# Side-chain substitutions in an antibody Fv modelled against a DUF4279 protein

The binder covered a largely helical surface of a DUF4279 domain-containing protein from Bacillota, where hydrophobic and aromatic side chains lay among charged ones. All structures and binding outcomes described here were computed rather than measured.

Target sequence, possibly a single domain: MSATRVKVKLTIEGEDLDPNIVTEKIGLTPNITHKRGEKLKNNRTRRHGSWGIIQEFEESYDISIQLNKLLGLITNKEDKLLYIKEMYSCTIIVSVIIEIENKEVPGIVIEEGFSSLVSKIGADIDIDIYIMS

Starting Fv: VH: DVQLQESGPSLVKPSQTLSLTCSVTGDSITSRHWSWIRKFPGNRLEYMGYVTDSGFTKYNPSLKSRISITRDTSKNQYYLDLNSVTTEDTATYYCANYVLEYWGQGTLVTVSA VL: DIVLTQSPATLSVTPGNSVSLSCRASQSVSNDLHWYQQKSHESPRLLIKAANIRMSGIPSRFSGSGSGTDFTLSINSVETEDFGMYFCQQSDNSPWTFGGGTKLEIK

This is the structural model for those sequences.
């Protein structure tokens, strides 16, 4: 029987972005990287470099648990994230994906520590909610 | 396009506070991060510090508690205050964005008795 | 502080010839090395960011190379409008620092 679950992603994208530089500066292993000009399956090419960390789905009834795990990964990296954003004209997005089962809605709280970090690095928060019943 | 212009006194006496204004046009100061740089006689450039779009500041440790960077979002301006100046603070002062792509014209400030 | 040493201090060149300007860092700055031009009575102009990314509007005769500690700004077929001061600047480690400059002058 499926349970309510939460996935969180941090994504950085920009035309001038080399994802290898992000890995070097941040010191985190990404789940997803792309370079500008990489070929896609349909012979199109990527227009942007991208770098991403994905914390895969886990059962949760409080999204702050997943947000705090992400916060723990990027704490003390705020200056480097800001630098990358500005130097390479990137966008930074924190995506929260919530799949609700059995009408069991998780708590959705953006705690002060997380909102402060997001503001400091100029990131967007995107929350996608899916009701699976 | 973004344009920056420095303004303030060209002469400051030792022990006083050097105060400069950067007026920004073509963008809101809350959409970018802004810095101050100075160029000493003899072509030595020094990065002084910056203020972020949300108002956080970071300063060159060499300036320690002497420096303050502030802003007035209603005037679309940001400011440099440098306390307790000496003749060694004589320089051309530039405002610029954080990654130093857009620069003001520069203003020479002489510190002399 | 990371020290950037630019050489030569002065470079005299006849227009049409090509030159290379050196910037050496006291420790690795990865790709975070930028090149500026400053002509008399003007503010610095960013030419090359992140070692080799030429800024929009900068002539293709300017190019940057290197990584780590050794960086080069190359100007192919120097034009009379190119003379002035050239500075490198690192943004890898706080405080951000500048090199002492290379003066490019007409021979």
């Amino acid at each position: 029987m499926s349970a309510t679950r939460v996935k969180v992603k941090l994504t950085i994208e920009g035309e001038d972005l080399d994802p290898n530089i992000v890995t070097e500066k941040i010191g985190l292993t990404p789940n997803i990287t792309h370079k500008r000009g990489e070929k896609l399956k349909n012979n199109r090419t990527r227009r942007h470099g991208s770098w991403g960390i994905i914390q895969e789905f886990e059962e949760s009834y409080d999204i702050s648990i997943q947000l705090n795990k992400l916060l723990g990964l990027i704490t003390n990296k705020e200056d480097k994230l800001l630098y990358i954003k500005e130097m390479y004209s990137c966008t930074i997005i924190v995506s929260v994906i919530i799949e609700i089962e059995n009408k069991e809605v998780p708590g959705i709280v953006i705690e002060e520590g997380f909102s402060s970090l997001v503001s400091k690095i100029g990131a967007d928060i995107d929350i996608d909610i899916y009701i699976m019943s | 396009d973004v344009q920056l212009q420095e303004s303030g006194p060209s002469l400051v006496k030792p022990s006083q506070t050097l105060s400069l204004t950067c007026s920004v046009t073509g963008d809101s100061i809350t959409s970018r991060h802004w810095s101050w740089i100075r160029k000493f006689p003899g072509n030595r450039l020094e990065y002084m510090g910056y203020v972020t779009d949300s108002g956080f500041t970071k300063y060159n440790p060499s300036l320690k508690s002497r420096i303050s960077i502030t802003r007035d979002t209603s005037k679309n301006q940001y400011y440099l205050d440098l306390n307790s100046v000496t003749t060694e603070d004589t320089a051309t002062y530039y405002c610029a964005n954080y990654v130093l792509e857009y620069w003001g014209q520069g203003t020479l400030v002489t510190v002399s008795a | 502080d990371i020290v950037l040493t630019q050489s030569p201090a002065t470079l005299s060149v006849t227009p049409g010839n090509s030159v290379s300007l050196s910037c050496r860092a006291s420790q690795s700055v990865s790709n975070d090395l930028h090149w500026y031009q400053q002509k008399s009575h003007e503010s610095p102009r960013l030419l090359i960011k992140a070692a080799n990314i030429r800024m929009s509007g900068i002539p293709s005769r300017f190019s940057g190379s290197g990584s780590g500690t050794d960086f080069t700004l190359s100007i192919n077929s120097v034009e009379t409008e190119d003379f002035g001061m050239y500075f490198c600047q690192q943004s890898d480690n706080s405080p951000w620092t500048f090199g002492g400059g290379t003066k490019l002058e007409i021979k």

Target Leu82, Tyr83, Glu86, Met87 and Tyr88 formed the centre of this surface, with Asp16, Glu24, Lys25 and Asp79 around it. Numbering is sequential along each chain rather than by an antibody scheme. Binder residues are labelled heavy or light, and all others belong to the target. The starting Fv served as the first running best.

## 1. Heavy p.Asp53Leu

The modelled interface after heavy p.Asp53Leu was plausibly as stable as before, and the substitution was not kept. In CDR-H2, the aspartate had only grazed Ser119, whereas leucine packed against Leu82. Heavy His33 meanwhile lost its packing and hydrogen bond with Glu86, which may have cancelled the gain.

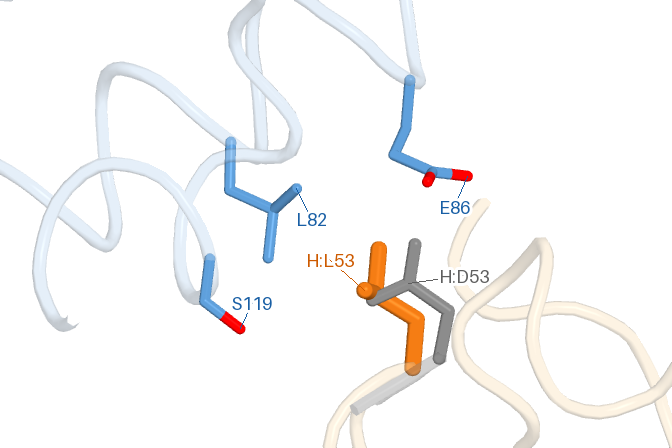
Heavy p.Asp53Leu near Leu82, Glu86 and Ser119, with the old side chain gray, the new one orange and target residues blue. Throughout, dashed lines are the polar contacts of just the one model drawn; the discussion ignores those that don't recur across predictions.

## 2. Light p.Asp92Glu

The light p.Asp92Glu form was predicted to perform on a par with the running best and was not retained. Both acids at this CDR-L3 position formed a salt bridge with Lys25 and a backbone hydrogen bond to Lys80. The flexible lysine partner apparently accommodated either length.

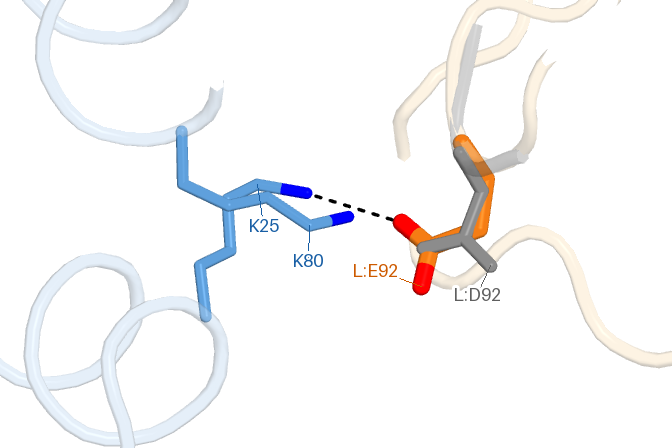
Light p.Asp92Glu with target Lys25 and Lys80.

## 3. Light p.Asp32Thr

Predicted binding worsened with light p.Asp32Thr, which was discarded. The CDR-L1 aspartate had formed a salt bridge with Lys25 while packing against and hydrogen-bonding to Tyr83. The candidate could not be placed reliably on the target, so the loss of the charge pair remained only a likely explanation.

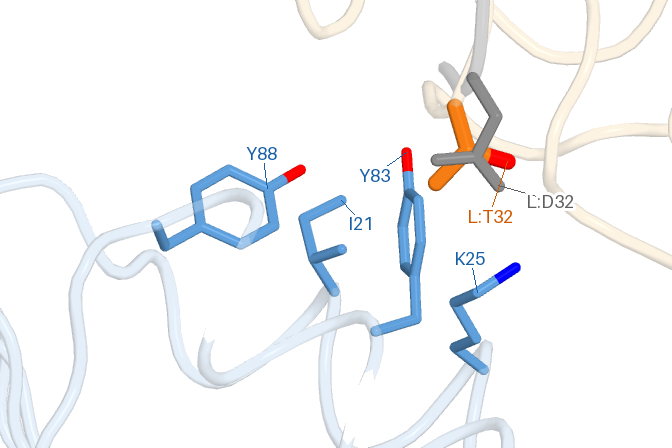
Light p.Asp32Thr with target Ile21, Lys25, Tyr83 and Tyr88.

## 4. Heavy p.Tyr98Ser

Heavy p.Tyr98Ser gave a plausibly less stable modelled interface and was rejected. The CDR-H3 tyrosine had lain against Leu82, Tyr83 and Glu86, but serine scarcely reached Glu86, and heavy His33 lost its hydrogen bond to that residue. A small hydroxyl side chain presumably could not replace the ring's broad surface.

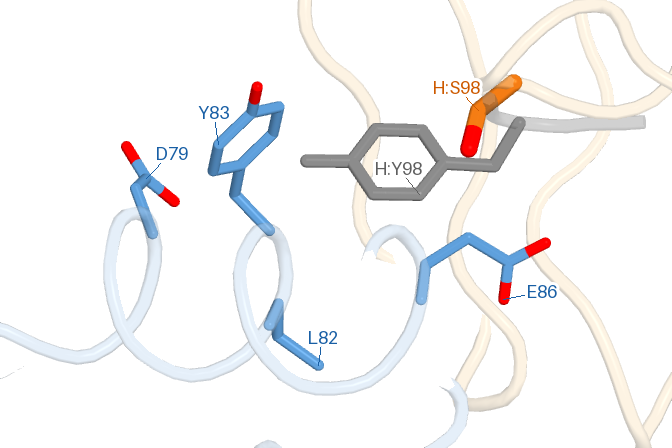
Heavy p.Tyr98Ser with target Asp79, Leu82, Tyr83 and Glu86.

## 5. Heavy p.Val99Ser

The heavy p.Val99Ser form was expected to bind worse than the running best and was set aside. Valine in CDR-H3 had packed against Glu86 and Met87, while serine kept only Met87. Light Lys49 and light Ala50 also lost their packing on Met87 and Tyr88, respectively. New contacts from heavy Tyr50 and heavy Lys58 around Asp79 and Leu82 apparently did not compensate.

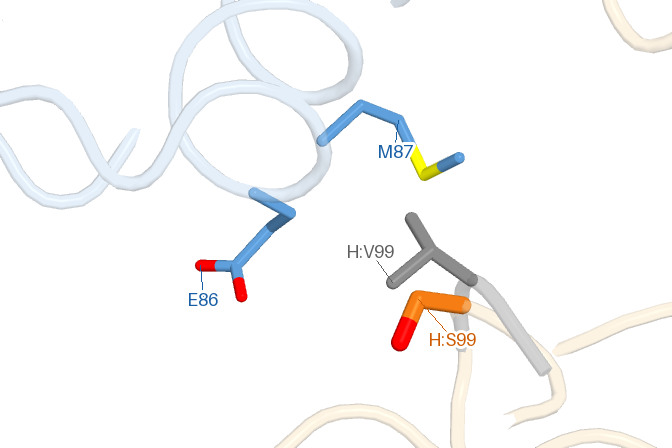
Heavy p.Val99Ser with target Glu86 and Met87.

## 6. Light p.Ser30Pro

Predicted binding held steady with light p.Ser30Pro, and the running best stood. The CDR-L1 serine had hydrogen-bonded to Glu24. Proline, which cannot donate a hydrogen bond, packed against that residue instead at no evident cost.

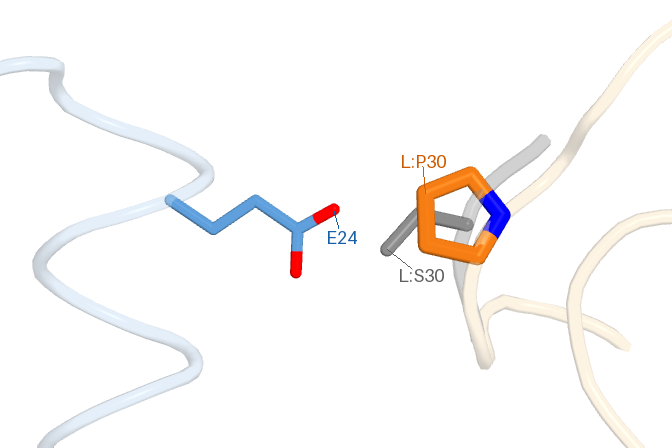
Light p.Ser30Pro with target Glu24.

## 7. Light p.Ser30His

After light p.Ser30His, the computed interface was plausibly no more or less stable, and serine stayed. Histidine exchanged the hydrogen bond to Glu24 for a glancing contact. Together with the proline result, this suggested that the bond contributed little.

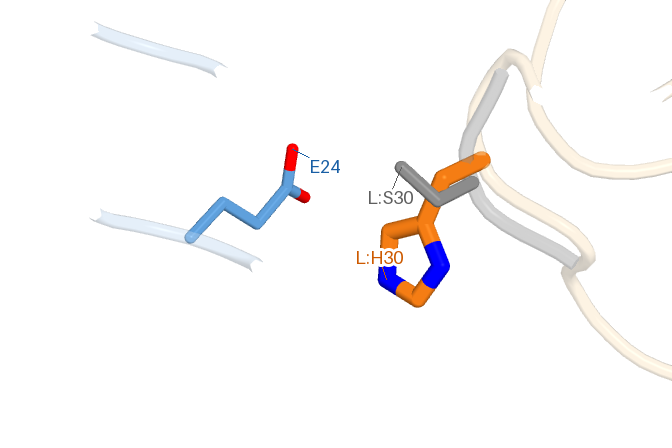
Light p.Ser30His with target Glu24.

## 8. Heavy p.His33Ser

The heavy p.His33Ser form was predicted to perform far better than the running best and replaced it. Histidine in CDR-H1 had packed against Leu82 and Glu86 and hydrogen-bonded to the latter. Serine engaged Glu86 through both its hydroxyl and the backbone, while heavy Thr52 took up packing on Leu82. Removing the ring plausibly let the carboxylate settle against the loop.

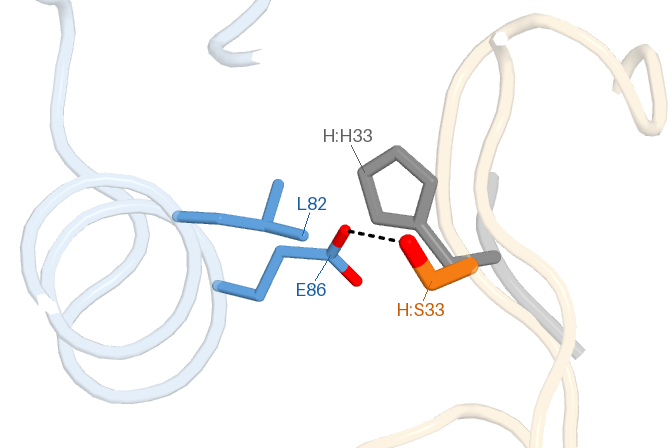
Heavy p.His33Ser with target Leu82 and Glu86.

## 9. Heavy p.Tyr98Gly

Predicted binding worsened sharply with heavy p.Tyr98Gly, so tyrosine was kept. The packing against Leu82, Tyr83 and Glu86 dwindled to a marginal contact with Glu86. Deleting the side chain probably left a gap at the centre of the interface and may also have loosened CDR-H3.

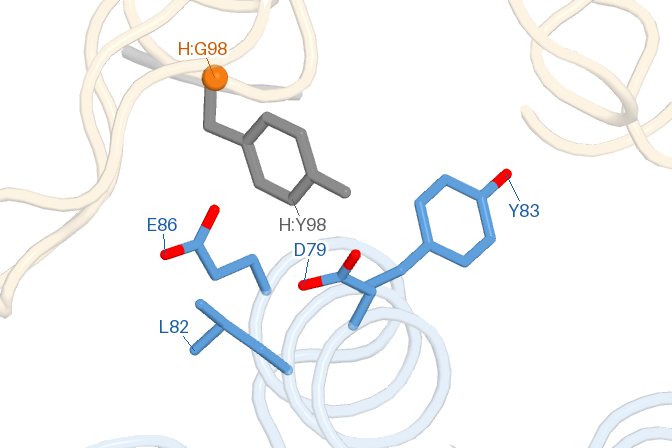
Heavy p.Tyr98Gly with target Asp79, Leu82, Tyr83 and Glu86.

## 10. Heavy p.Tyr98Leu

The modelled interface after heavy p.Tyr98Leu was plausibly much less stable, and the candidate was dropped. Leucine reached the same residues as tyrosine, but its surroundings rearranged. Light Asp32 lost its contacts with Tyr83, and light Asn31 its hydrogen bond to Tyr88. Tyr83 instead met heavy Val99 and light His34, and heavy Tyr50 bonded to Asp79. Hydrophobicity alone thus seemed insufficient, with the flat aromatic shape probably needed as well.

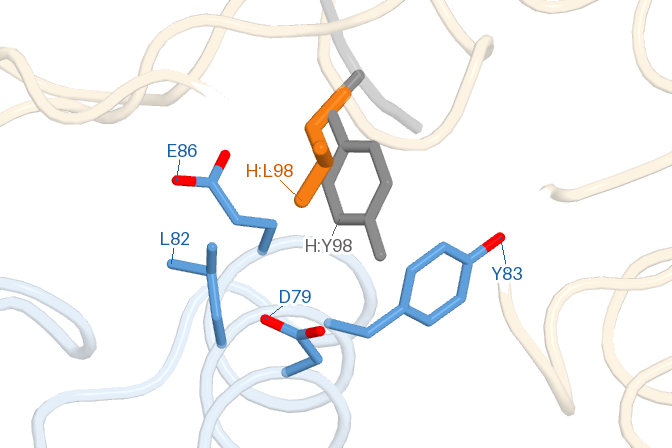
Heavy p.Tyr98Leu with target Asp79, Leu82, Tyr83 and Glu86.

## 11. Heavy p.Tyr98Asp

The heavy p.Tyr98Asp form was expected to fare far worse than the running best and was rejected. No dependable binding geometry emerged. Aspartate lacked the ring that had covered Leu82, Tyr83 and Glu86, and its charge may additionally have repelled Glu86.

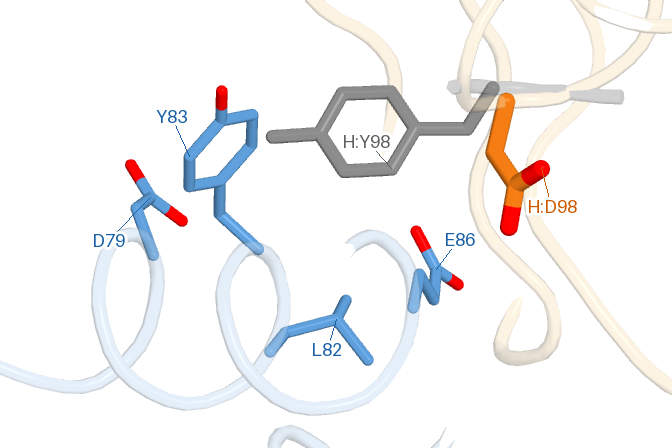
Heavy p.Tyr98Asp with target Asp79, Leu82, Tyr83 and Glu86.

## 12. Light p.Ser91Phe

Computed binding worsened with light p.Ser91Phe, which was not adopted. The CDR-L3 serine had both packed against and hydrogen-bonded to Tyr83. Phenylalanine kept the packing and gained a backbone hydrogen bond to Lys25, but Tyr83 lost its bonds to this position and to light Asp32. The bond from light Asn31 to Tyr88 also disappeared. Despite some new packing elsewhere, the bulky ring seemed to disrupt the polar network around the target tyrosines.

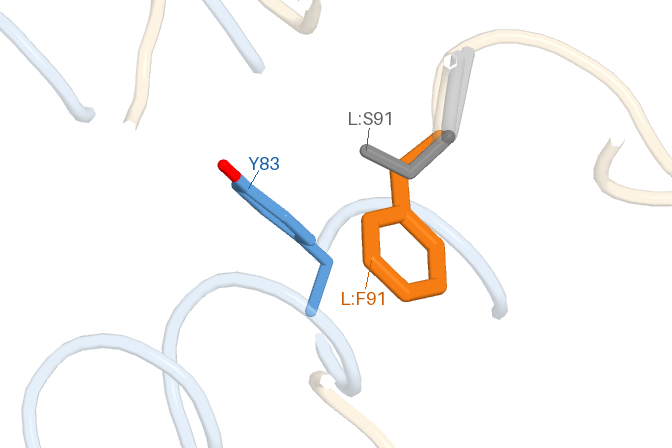
Light p.Ser91Phe with target Tyr83, the old binder superposed on the new pose.

## 13. Heavy p.Phe56Asp

Heavy p.Phe56Asp gave a plausibly more stable modelled interface and was carried forward alongside heavy Ser33. The CDR-H2 phenylalanine had made no consistent target contact, and aspartate only brushed Lys120. Attraction between the opposite charges may have helped, although so slight a contact did not establish the cause.

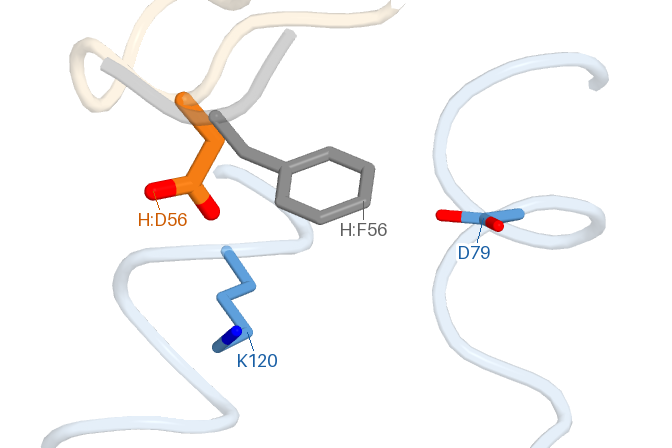
Heavy p.Phe56Asp with target Asp79 and Lys120.

## 14. Heavy p.Val99Leu

The heavy p.Val99Leu form was predicted to perform worse than the running best, and valine stayed. Leucine added Tyr83 to the existing contacts with Glu86 and Met87, but heavy Ser33 lost its hydrogen bonds to Glu86. Heavy Asp53 no longer sat near Glu86 either, consistent with a local displacement. Since serine had also fared worse, the site appeared to suit a compact hydrophobic residue.

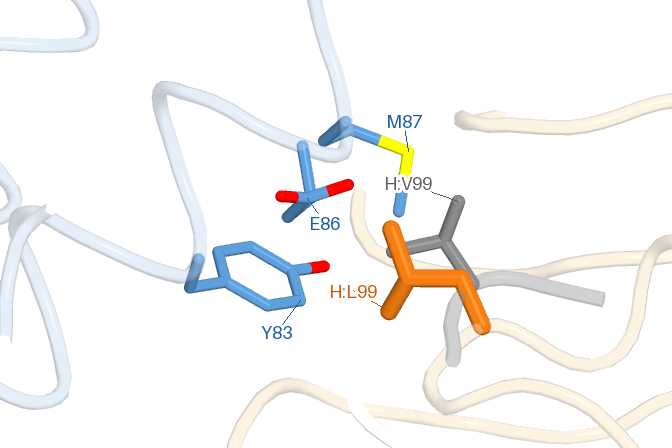
Heavy p.Val99Leu with target Tyr83, Glu86 and Met87.

## 15. Heavy p.Ser33Thr

Predicted binding worsened with heavy p.Ser33Thr, which was discarded. Threonine preserved the hydrogen bonds to Glu86, heavy Tyr98 gained packing on Leu82, and heavy Asp53 was no longer close to the like charge of Glu86. These contacts did not explain the decline, though the added methyl group may have fitted poorly where histidine had also been inferior to serine.

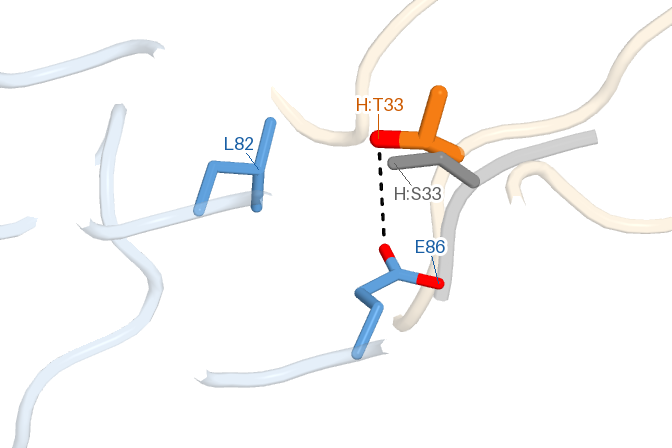
Heavy p.Ser33Thr with target Leu82 and Glu86.

## 16. Light p.Asn31Ser

The computed interface after light p.Asn31Ser was plausibly as stable as before, and the running best was unchanged. The CDR-L1 asparagine had hydrogen-bonded to Lys25 and Tyr88, whereas the shorter serine made no lasting contact. Light Asp92 gained a salt bridge with Lys25, perhaps offsetting the loss.

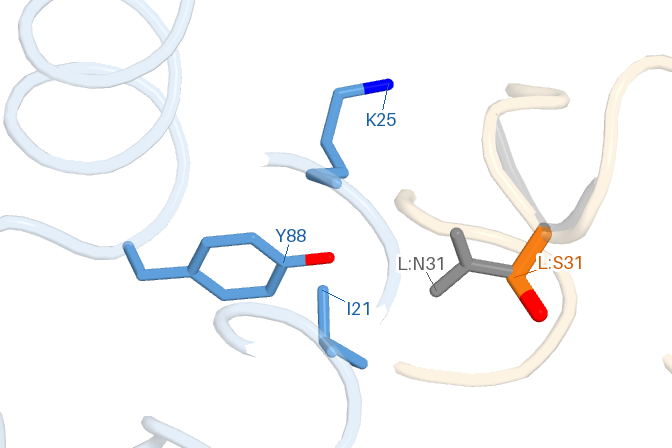
Light p.Asn31Ser with target Ile21, Lys25 and Tyr88.

## 17. Heavy p.Asp53Leu

The heavy p.Asp53Leu form, now containing heavy Ser33 and heavy Asp56, was predicted to outperform the running best and succeeded it. Aspartate had lain close to the similarly charged Glu86, whereas leucine packed against Leu82 and Gly122, plausibly replacing repulsion with nonpolar contact. The same substitution had been neutral in the first candidate, so its value apparently depended on one or both of the intervening changes.

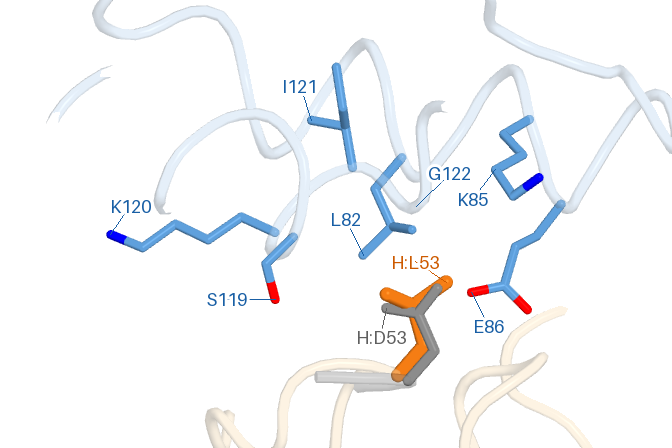
Heavy p.Asp53Leu with target Leu82, Lys85, Glu86 and Ser119 to Gly122.

## The final design and the preferences of the target

The best design combined heavy p.His33Ser, p.Asp53Leu and p.Phe56Asp with an unchanged light chain. Its interface was modelled with confidence, and it was predicted to bind far better than the starting Fv.

Final Fv: VH: DVQLQESGPSLVKPSQTLSLTCSVTGDSITSRSWSWIRKFPGNRLEYMGYVTLSGDTKYNPSLKSRISITRDTSKNQYYLDLNSVTTEDTATYYCANYVLEYWGQGTLVTVSA VL: DIVLTQSPATLSVTPGNSVSLSCRASQSVSNDLHWYQQKSHESPRLLIKAANIRMSGIPSRFSGSGSGTDFTLSINSVETEDFGMYFCQQSDNSPWTFGGGTKLEIK

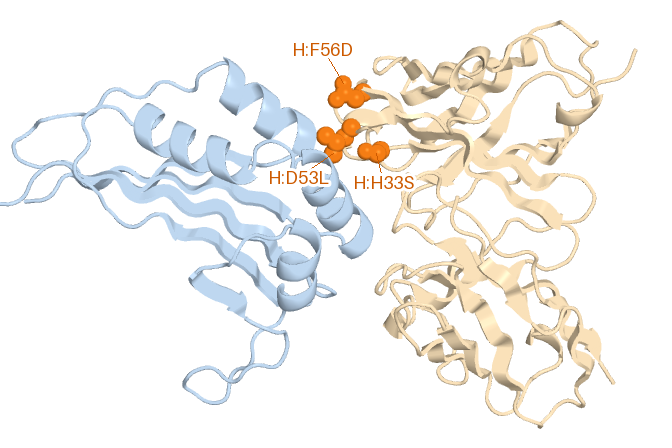
The final complex, with the target pale blue, the binder pale orange and side chains differing from the start as orange spheres.

The predictions favored a closely fitted centre over Leu82, Tyr83, Glu86 and Met87. This meant an aromatic tyrosine at heavy 98, a compact valine at heavy 99 and a small serine at heavy 33 to hydrogen-bond with Glu86. In that setting, leucine suited heavy 53 beside Leu82, and aspartate suited heavy 56 near Lys120. On the light chain, the models preferred an acid at position 32 to bridge Lys25 and Tyr83, and a small hydroxyl residue at position 91. Salt bridges from heavy Lys58 to Asp79 and from light Lys49 to Asp16 persisted but were not tested, while light positions 30, 31 and 92 tolerated the changes tried.

The predictions disfavored removing the ring at heavy 98, shrinking or enlarging heavy 99, adding bulk at heavy 33 or light 91, and probably placing negative charge beside Glu86. Extra packing was not expected to help when it cost the hydrogen bonds to Tyr83 or Glu86.